The target was a core-binding (CB) domain-containing protein from Bacillus.

Target sequence: MDFKTWLKNEGKREQTIQVYVRSVRQFMEWLQISHERNWNPNEISAKVIHEWIHHMQTIEKVAKPTINKRIASLKVYWSYLIEQRIAIYDPTKKIKIKRISRLEDTPRWLNDMEQVKLLNLIRREENEWKRKRNMAMVRLMLQAGLRISEVVNLEI

Starting antibody Fv, with heavy (HC) and light (LC) chains each numbered sequentially: VH: QVQLVQSGAEVKKPGASVKVSCKASGYIFYPLIIHWVRQAPGQGLEWVGWINLDYNNTFYAQKFRGRVTMTRDTSISTAYMELSRLRSDDTAVYYCARYVIPDDDGGGWLGPWGRGTLVTVSS VL: QAVLTQPPSVSGAPGQRVTISCTGSSSNTVNFKYIHWYQQLPGTAPKLLIYENNKRPSGVPDRFSGSKSGTSASLAITGLQAEDEADYYCQSFGTDLLITVFGGGTQLTVL

This is the structural model for those sequences.
Amino acid sequence: MDFKTWLKNEGKREQTIQVYVRSVRQFMEWLQISHERNWNPNEISAKVIHEWIHHMQTIEKVAKPTINKRIASLKVYWSYLIEQRIAIYDPTKKIKIKRISRLEDTPRWLNDMEQVKLLNLIRREENEWKRKRNMAMVRLMLQAGLRISEVVNLEI
Amino acid sequence: QVQLVQSGAEVKKPGASVKVSCKASGYIFYPLIIHWVRQAPGQGLEWVGWINLDYNNTFYAQKFRGRVTMTRDTSISTAYMELSRLRSDDTAVYYCARYVIPDDDGGGWLGPWGRGTLVTVSS
Amino acid sequence: QAVLTQPPSVSGAPGQRVTISCTGSSSNTVNFKYIHWYQQLPGTAPKLLIYENNKRPSGVPDRFSGSKSGTSASLAITGLQAEDEADYYCQSFGTDLLITVFGGGTQLTVL
């Protein structure tokens, strides 16, 4: 049974299936370029996967949320390989998918023009409660020097 | 660092079954994958199969399919190999060995090994 | 069928060099990327001697060495000693790494 069919039988939606299949294809393509063409799942170590992660971070400059999604897709792929008795072990098991902190990845503060644009977008909100809430959140961010990720995490 | 302790010798009649145990102790780095390898008197090493104790997946040599069952008890880090419908040519020392997953893109090796369990099948 | 072939026996005098060959049936049935070697002293379990073609685990003297070329591997023992008298096995895998393949073993006699 191929991976796409297995995902359908697991009840995954078509959009999710396409993400998983694409991410696995991207790994396989990178593997063929970076390693011998004699690819076998049981030859893939955690070290090889860390090399791919490093390549995405440093060469392709892939955003951290996208890297985490691709790692998650590989974890699903190896669950499939184990269930189909193709893989002996799961090299992705100890590879962590960390929660994304905007402080960790993009410590950027809004410049004056970006602040004006943000405030203007908030003023266009038709719901009075939402507009007041959003204005309070942005003012808290700007007054305390909080980044956008910090404001989103405060949830009222 | 890991040590493999096997169950004691067994004497069986043809047609019976035998179940050999292999307990891992010491520092155990997971996944724990145990291979079973037998050696008939005066003969070479013959691979029986493996079990990954973490996923409970197994793979058996074609010769033993239908007669061998490998199981585990993760609470005591123990693998079992059961061989049914025993014949006199199943007389052998049965070893367990830990499969070491390499850091690179190669196939791993076996070690440490248990001391072996002699199974004698005689009428 | 995946098969690793070893000579049944080899012999040498103390201080000499001996080699033990390990030849696979074909690259379509045997994975020749890594060959491992085991020493089995009389009455004992096998012990890892050489891994990944040419690497020695801690405690194995440097007079044991391994090499590989194509579908053939070789274990070399220099400065042969009486305690080297043992059975030696090579090991690899089927092409998908799911099956393990042992050579038939080589009995080393020290004359």

All structures and outcomes here were computed by a predictive model, and none was confirmed by experiment.

The first mutant, HC Asp103→Glu/LC Asp96→Asn, was superior to the start by the score and became the running best. HC Asp103 had only grazed target Ser45 and Lys47, whereas the glutamate hydrogen-bonded to Ser45 through its backbone, and neighbouring HC Asp104 gained a salt bridge with Lys47. LC Asn96 kept the backbone hydrogen bond to target Asn42. A better-seated CDR-H3 may explain the gain, though neither change was tested alone.

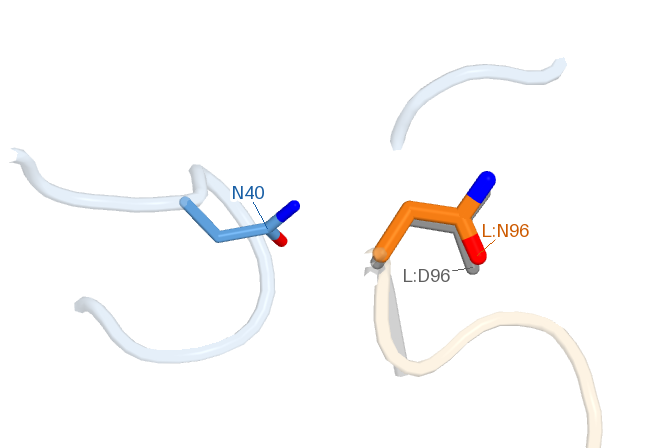
LC Asp96→Asn near target Asn40, with the old side chain in gray, the new one in orange and the target in blue. In every panel, a dashed line is a polar contact in that particular model; some don't hold up in repeat predictions, and the text doesn't count them.

HC Asn57→Lys/LC Leu97→Asn was predicted to diminish binding sharply. HC Asn57 had hydrogen-bonded to the backbone of target Ala87, and LC Leu97 had rested against target Asn42 and Glu43. The mutant could not be placed reliably, but a long, charged lysine might miss that bond, and asparagine offers less nonpolar surface than leucine.

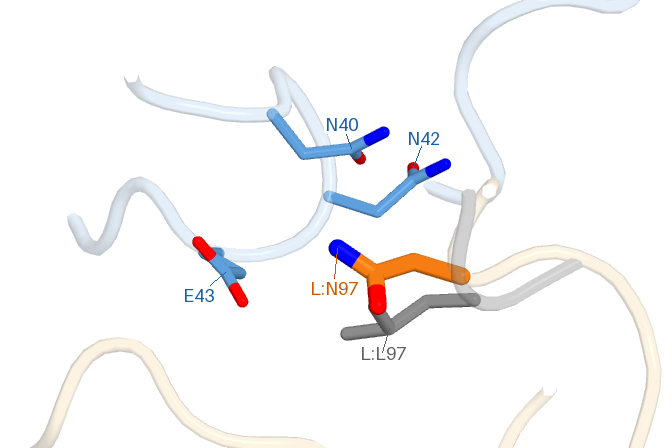
LC Leu97→Asn, overlaid on the earlier design's pose, with target Asn40, Asn42 and Glu43.

For HC Asp54→Ser/HC Ile101→Leu, the predicted effect was strongly negative. HC Asp54 had lain just within reach of target Lys93, while HC Ile101 had packed against target Tyr89. No dependable complex emerged, so a lost charge attraction could not be distinguished from a poorer fit against the aromatic ring.

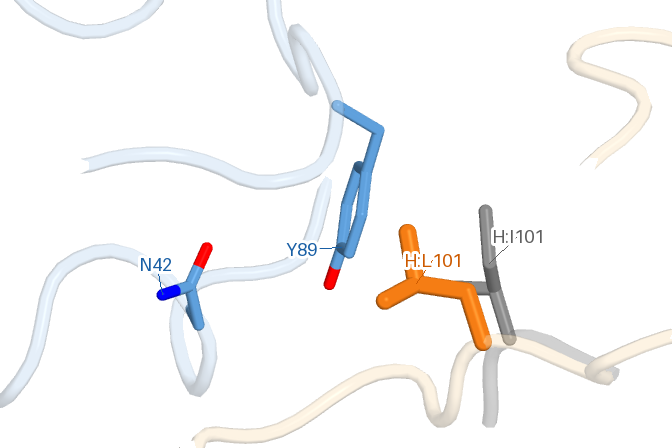
HC Ile101→Leu beside target Asn42 and Tyr89, superimposed on the earlier pose.

The mutant HC Trp50→Phe/HC Glu103→His was far inferior by the score, and its placement was uncertain. In the running best, HC Trp50 lay against target Ile88 and the backbone of HC Glu103 bonded to target Ser45. The smaller phenylalanine ring may have covered Ile88 less well, and histidine removed a negative charge near target Lys47.

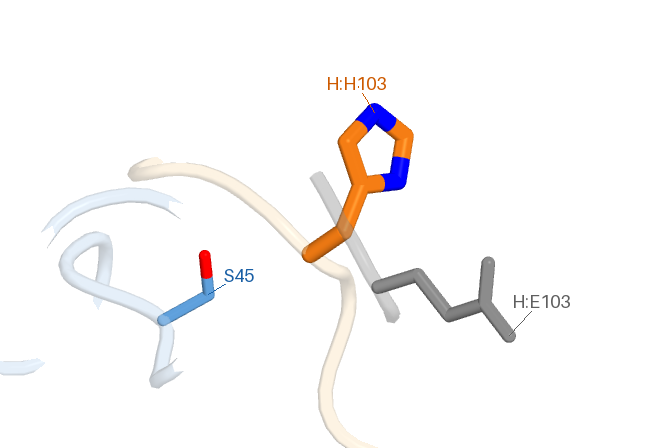
HC Glu103→His and target Ser45, shown in the earlier pose.

HC Glu103→Gly/HC Asp104→Ser had a negative predicted effect. The glycine merely brushed target Ser45 and Lys47, without the former hydrogen bond, and the serine made no consistent contact where aspartate had paired with Lys47. This suggested that the acidic pair helped hold CDR-H3 against the lysine, and that even a backbone bond can depend on side chains that shape the loop.

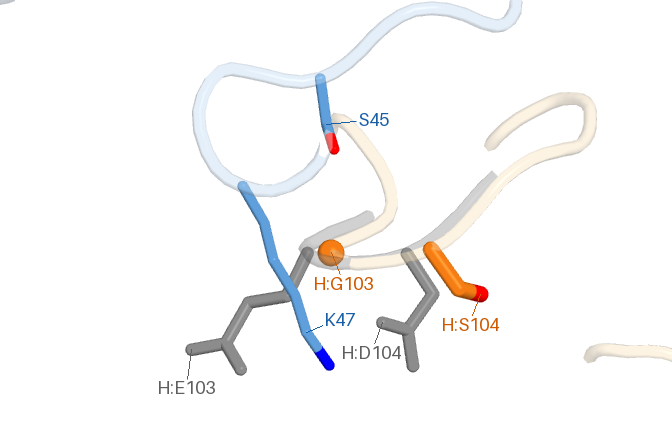
HC Glu103→Gly/HC Asp104→Ser with target Ser45 and Lys47.

HC Tyr55→Asn/HC Asp105→Ala was predicted to boost binding, and both changes were carried forward. HC Tyr55 had packed against target Ile82 and Asp90, while the smaller asparagine only skimmed Ile82 and Ile88. HC Ala105 stayed against target Trp39 but gave up the aspartate's salt bridge with target Arg37, and LC Asn31 lost a hydrogen bond to target Glu43.

In return, HC Asp54 formed a salt bridge with target Lys93, and HC Asn57 traded its bond to target Ala87 for bonds to Arg85 and the Ile82 backbone. The smaller side chains may have let their neighbours settle into positions that outweighed the losses.

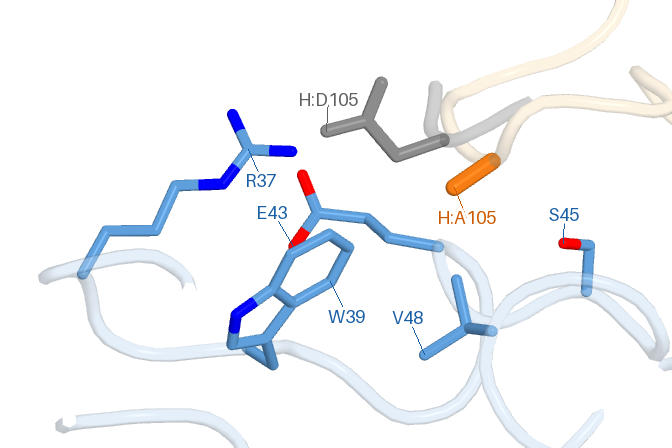
HC Asp105→Ala among target Arg37, Trp39, Glu43, Ser45 and Val48.

With HC Gly106→Tyr/LC Leu98→Gln, the design was far inferior by the score. HC Gly106 had shared a backbone-to-backbone hydrogen bond with target Glu43, and LC Leu98 had leaned on target Ile88. The mutant's own pose was unreliable. Tyrosine might crowd such a close backbone approach, while glutamine would put a polar amide against a hydrophobic side chain.

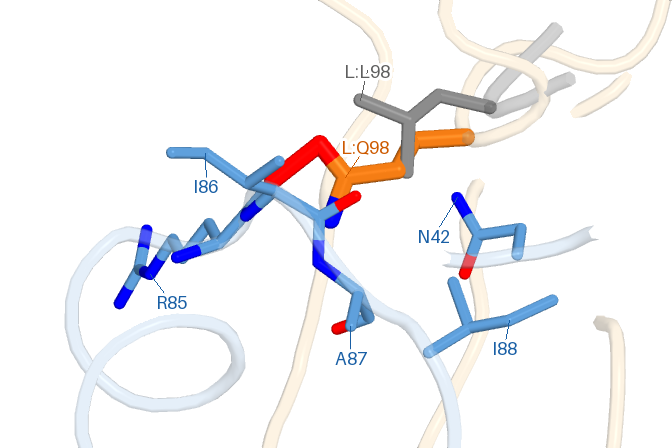
LC Leu98→Gln with target Asn42, Arg85, Ile86, Ala87 and Ile88.

HC Asp104→Trp/LC Leu98→Gln was predicted to diminish binding greatly and gave no trustworthy structure. Tryptophan could not replace the aspartate's salt bridge with target Lys47, and the leucine next to target Ile88 was again removed. Two poor results cast suspicion on LC Gln98, although each time its partner change could have been responsible.

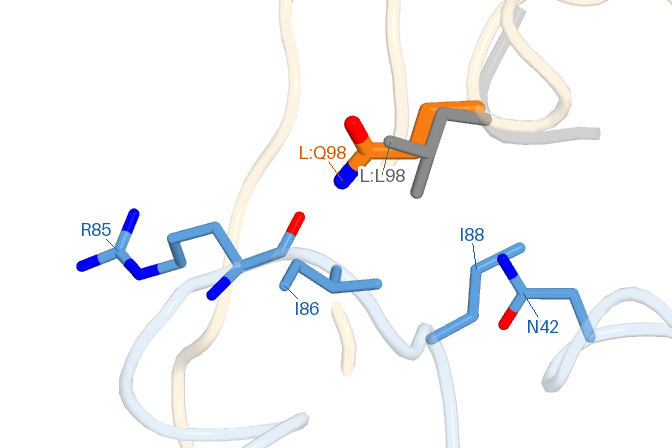
LC Leu98→Gln, mapped onto the earlier pose, near target Asn42, Arg85, Ile86 and Ile88.

The predicted effect of HC Ile101→Leu/HC Ala105→Gly was positive, making this mutant the running best. Leucine packed against target Tyr89 as isoleucine had. Glycine exchanged the alanine's packing against target Trp39 for glancing contacts with Trp39, Glu43, Ser45 and Val48. Farther away, HC Tyr30 gained a hydrogen bond to the backbone of target Asp90 and settled against Lys93 and Lys94, while HC Asp54 lost its salt bridge with Lys93.

A small shift in how the antibody sat may have brought CDR-H1 into play. Because HC Leu101 was acceptable here, HC Asp54→Ser became the likelier cause of their earlier joint result, though the surrounding sequence had also changed.

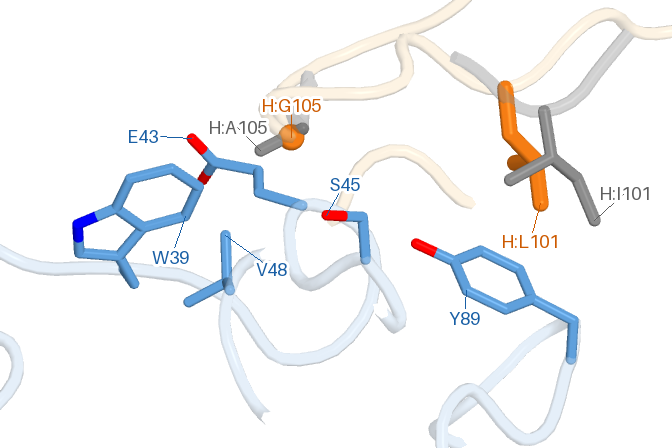
HC Ile101→Leu/HC Ala105→Gly with target Trp39, Glu43, Ser45, Val48 and Tyr89.

LC Asn96→Leu/LC Leu97→Asn, in CDR-L3, was far inferior by the score. LC Leu96 preserved the backbone bond to target Asn42, but LC Asn97 packed only against Asn42, where leucine had also reached Glu43. On the other chain, HC Asn57 lost its hold on target Ile82 and Arg85, suggesting that a local disturbance had spread across the interface.

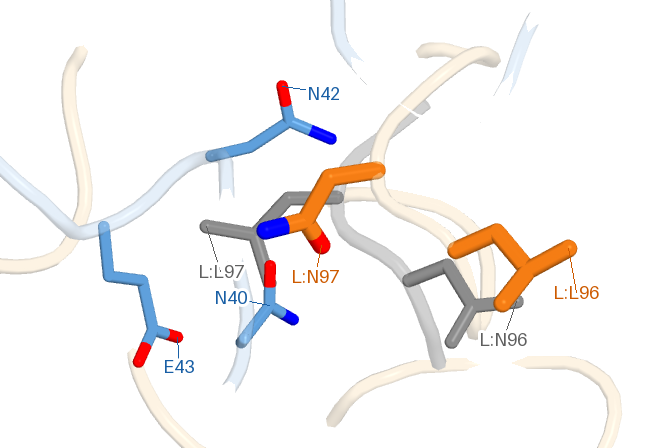
LC Asn96→Leu/LC Leu97→Asn beside target Asn40, Asn42 and Glu43.

For HC Pro102→Arg/HC Asp104→Met, the predicted effect was negative and large. The proline had scarcely touched target Ser45, but the aspartate had supplied the salt bridge to target Lys47. Although no credible pose was available to confirm it, losing proline may have loosened the loop, and the shift toward positive charge probably suited the lysine poorly.

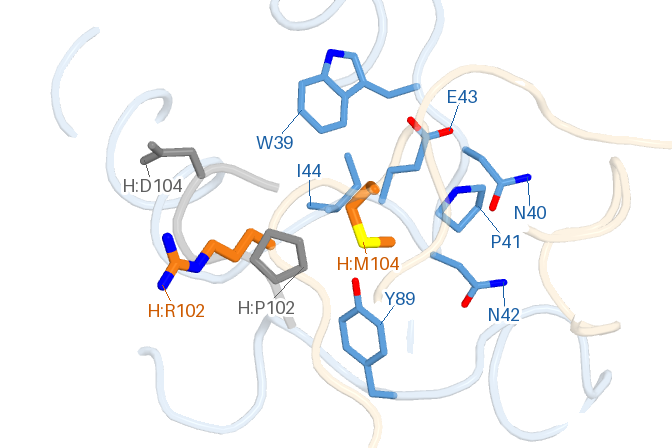
HC Pro102→Arg/HC Asp104→Met in the earlier pose, with target Trp39 through Ile44 and Tyr89.

HC Asn57→Lys/HC Leu101→Ile was predicted to diminish binding severely, leaving the complex unresolved. HC Asn57 had bonded to target Arg85 and the Ile82 backbone, and HC Leu101 had contacted target Tyr89. Since isoleucine had served at that position before, lysine was the more plausible cause, perhaps because it brought a positive charge close to Arg85.

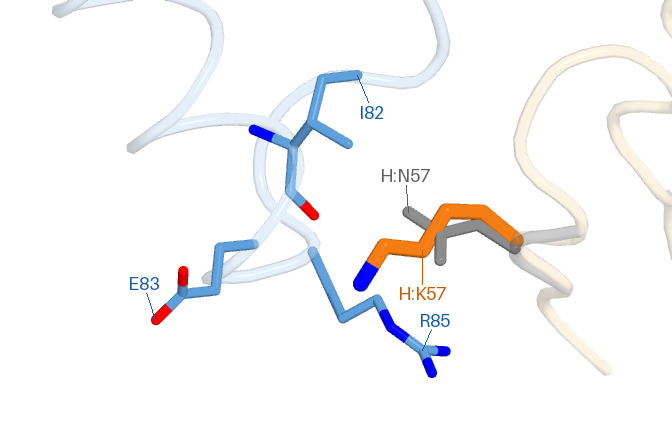
HC Asn57→Lys, superimposed on the earlier pose, with target Ile82, Glu83 and Arg85.

HC Tyr30→Asp/HC Gly106→Asp had a strongly negative predicted effect. The tyrosine had bonded to the backbone of target Asp90 and lain along Lys93 and Lys94, while the glycine had bonded to the backbone of target Glu43. The new contacts could not be modelled with confidence. Aspartate might complement the lysines' charge but lacks the ring's packing surface, and at HC position 106 it could repel Glu43.

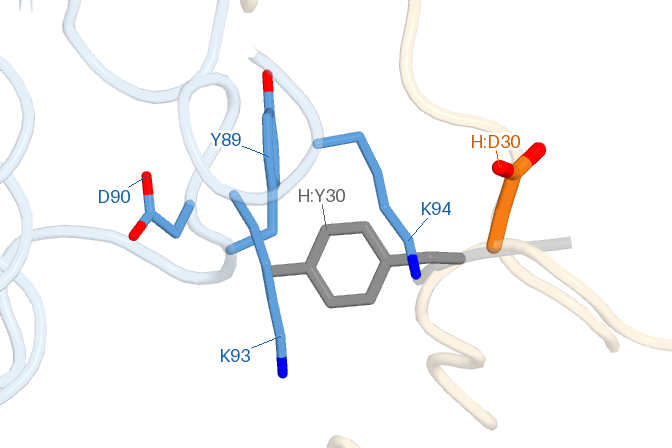
HC Tyr30→Asp, set in the earlier pose, near target Tyr89, Asp90, Lys93 and Lys94.

The mutant HC Asn55→Gly/LC Asn96→Tyr was inferior by the score. Glycine lost the asparagine's faint contacts with target Ile82 and Ile88, while tyrosine retained the backbone bond to target Asn42. HC Asn57 let go of target Ile82 and Arg85 and bonded to the Ile88 backbone instead. That bond and new packing of HC Tyr30 against target Asp90 apparently did not compensate.

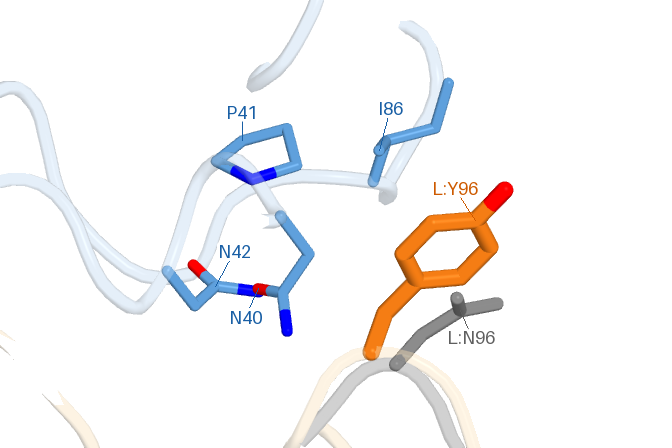
LC Asn96→Tyr with target Asn40, Pro41, Asn42 and Ile86.

HC Leu101→Met/HC Gly106→Ser was predicted to diminish binding steeply, with no well-defined pose. The leucine had packed against target Tyr89 and the glycine had met target Glu43 backbone to backbone. Flexible methionine may have fitted less snugly, or even serine may have been too large for the glycine's place.

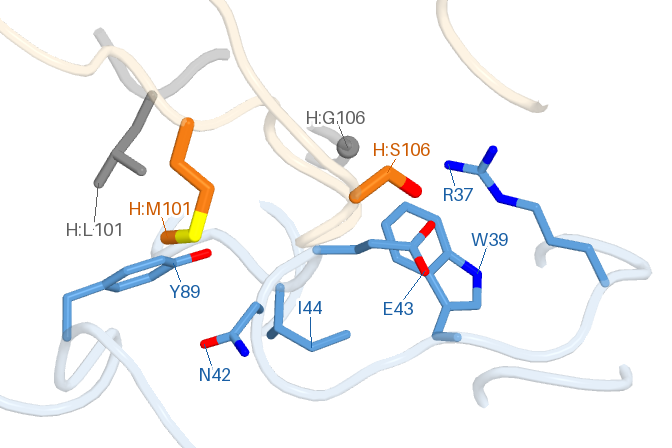
HC Leu101→Met/HC Gly106→Ser, overlaid on the earlier pose, with target Arg37, Trp39, Asn42, Glu43, Ile44 and Tyr89.

The best design overall carried HC Tyr55→Asn/HC Ile101→Leu/HC Asp103→Glu/HC Asp105→Gly/LC Asp96→Asn. It was far superior to the start by the score, and its interface was predicted with confidence.

Final sequence: VH: QVQLVQSGAEVKKPGASVKVSCKASGYIFYPLIIHWVRQAPGQGLEWVGWINLDNNNTFYAQKFRGRVTMTRDTSISTAYMELSRLRSDDTAVYYCARYVLPEDGGGGWLGPWGRGTLVTVSS VL: QAVLTQPPSVSGAPGQRVTISCTGSSSNTVNFKYIHWYQQLPGTAPKLLIYENNKRPSGVPDRFSGSKSGTSASLAITGLQAEDEADYYCQSFGTNLLITVFGGGTQLTVL

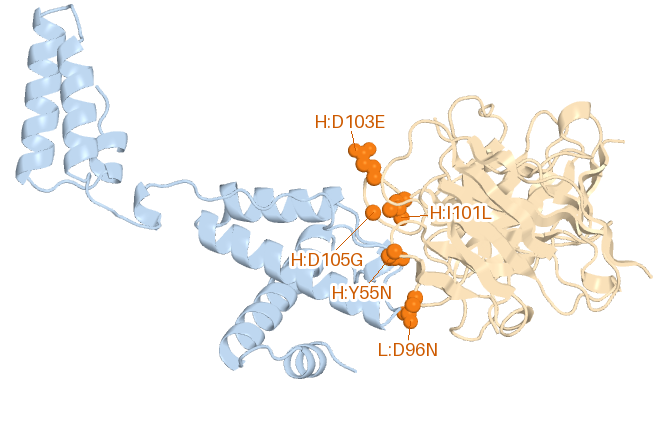
The whole final complex, with the target in pale blue, the binder in pale orange and side chains that differ from the start as orange spheres.

Against this target, the predictions favoured a nonpolar cover for Ile88 and Tyr89, supplied by HC Pro31, Ile33, Trp50 and Leu101 and by LC Leu98. Around it, they favoured a neutral amide at HC Asn57 for target Ile82 and Arg85, an aromatic ring at HC Tyr30 along target Lys93 and Lys94, and acidic HC Glu103 and Asp104 by target Ser45 and Lys47. Target Asn42 and Glu43 were held by backbone bonds from LC Asn96 and HC Gly106, packing from LC Leu97, and polar contacts from LC Lys33 and Tyr34. Compact residues suited HC positions 55 and 105, although glycine at 55 appeared only in an inferior mutant.

The predictions disfavoured mutants with polar replacements for LC Leu97 or Leu98, lysine at HC position 57, no acid at HC position 104, or any of the side chains tried in place of HC Gly106. Because every change came in a pair, these preferences remained inferences about individual positions.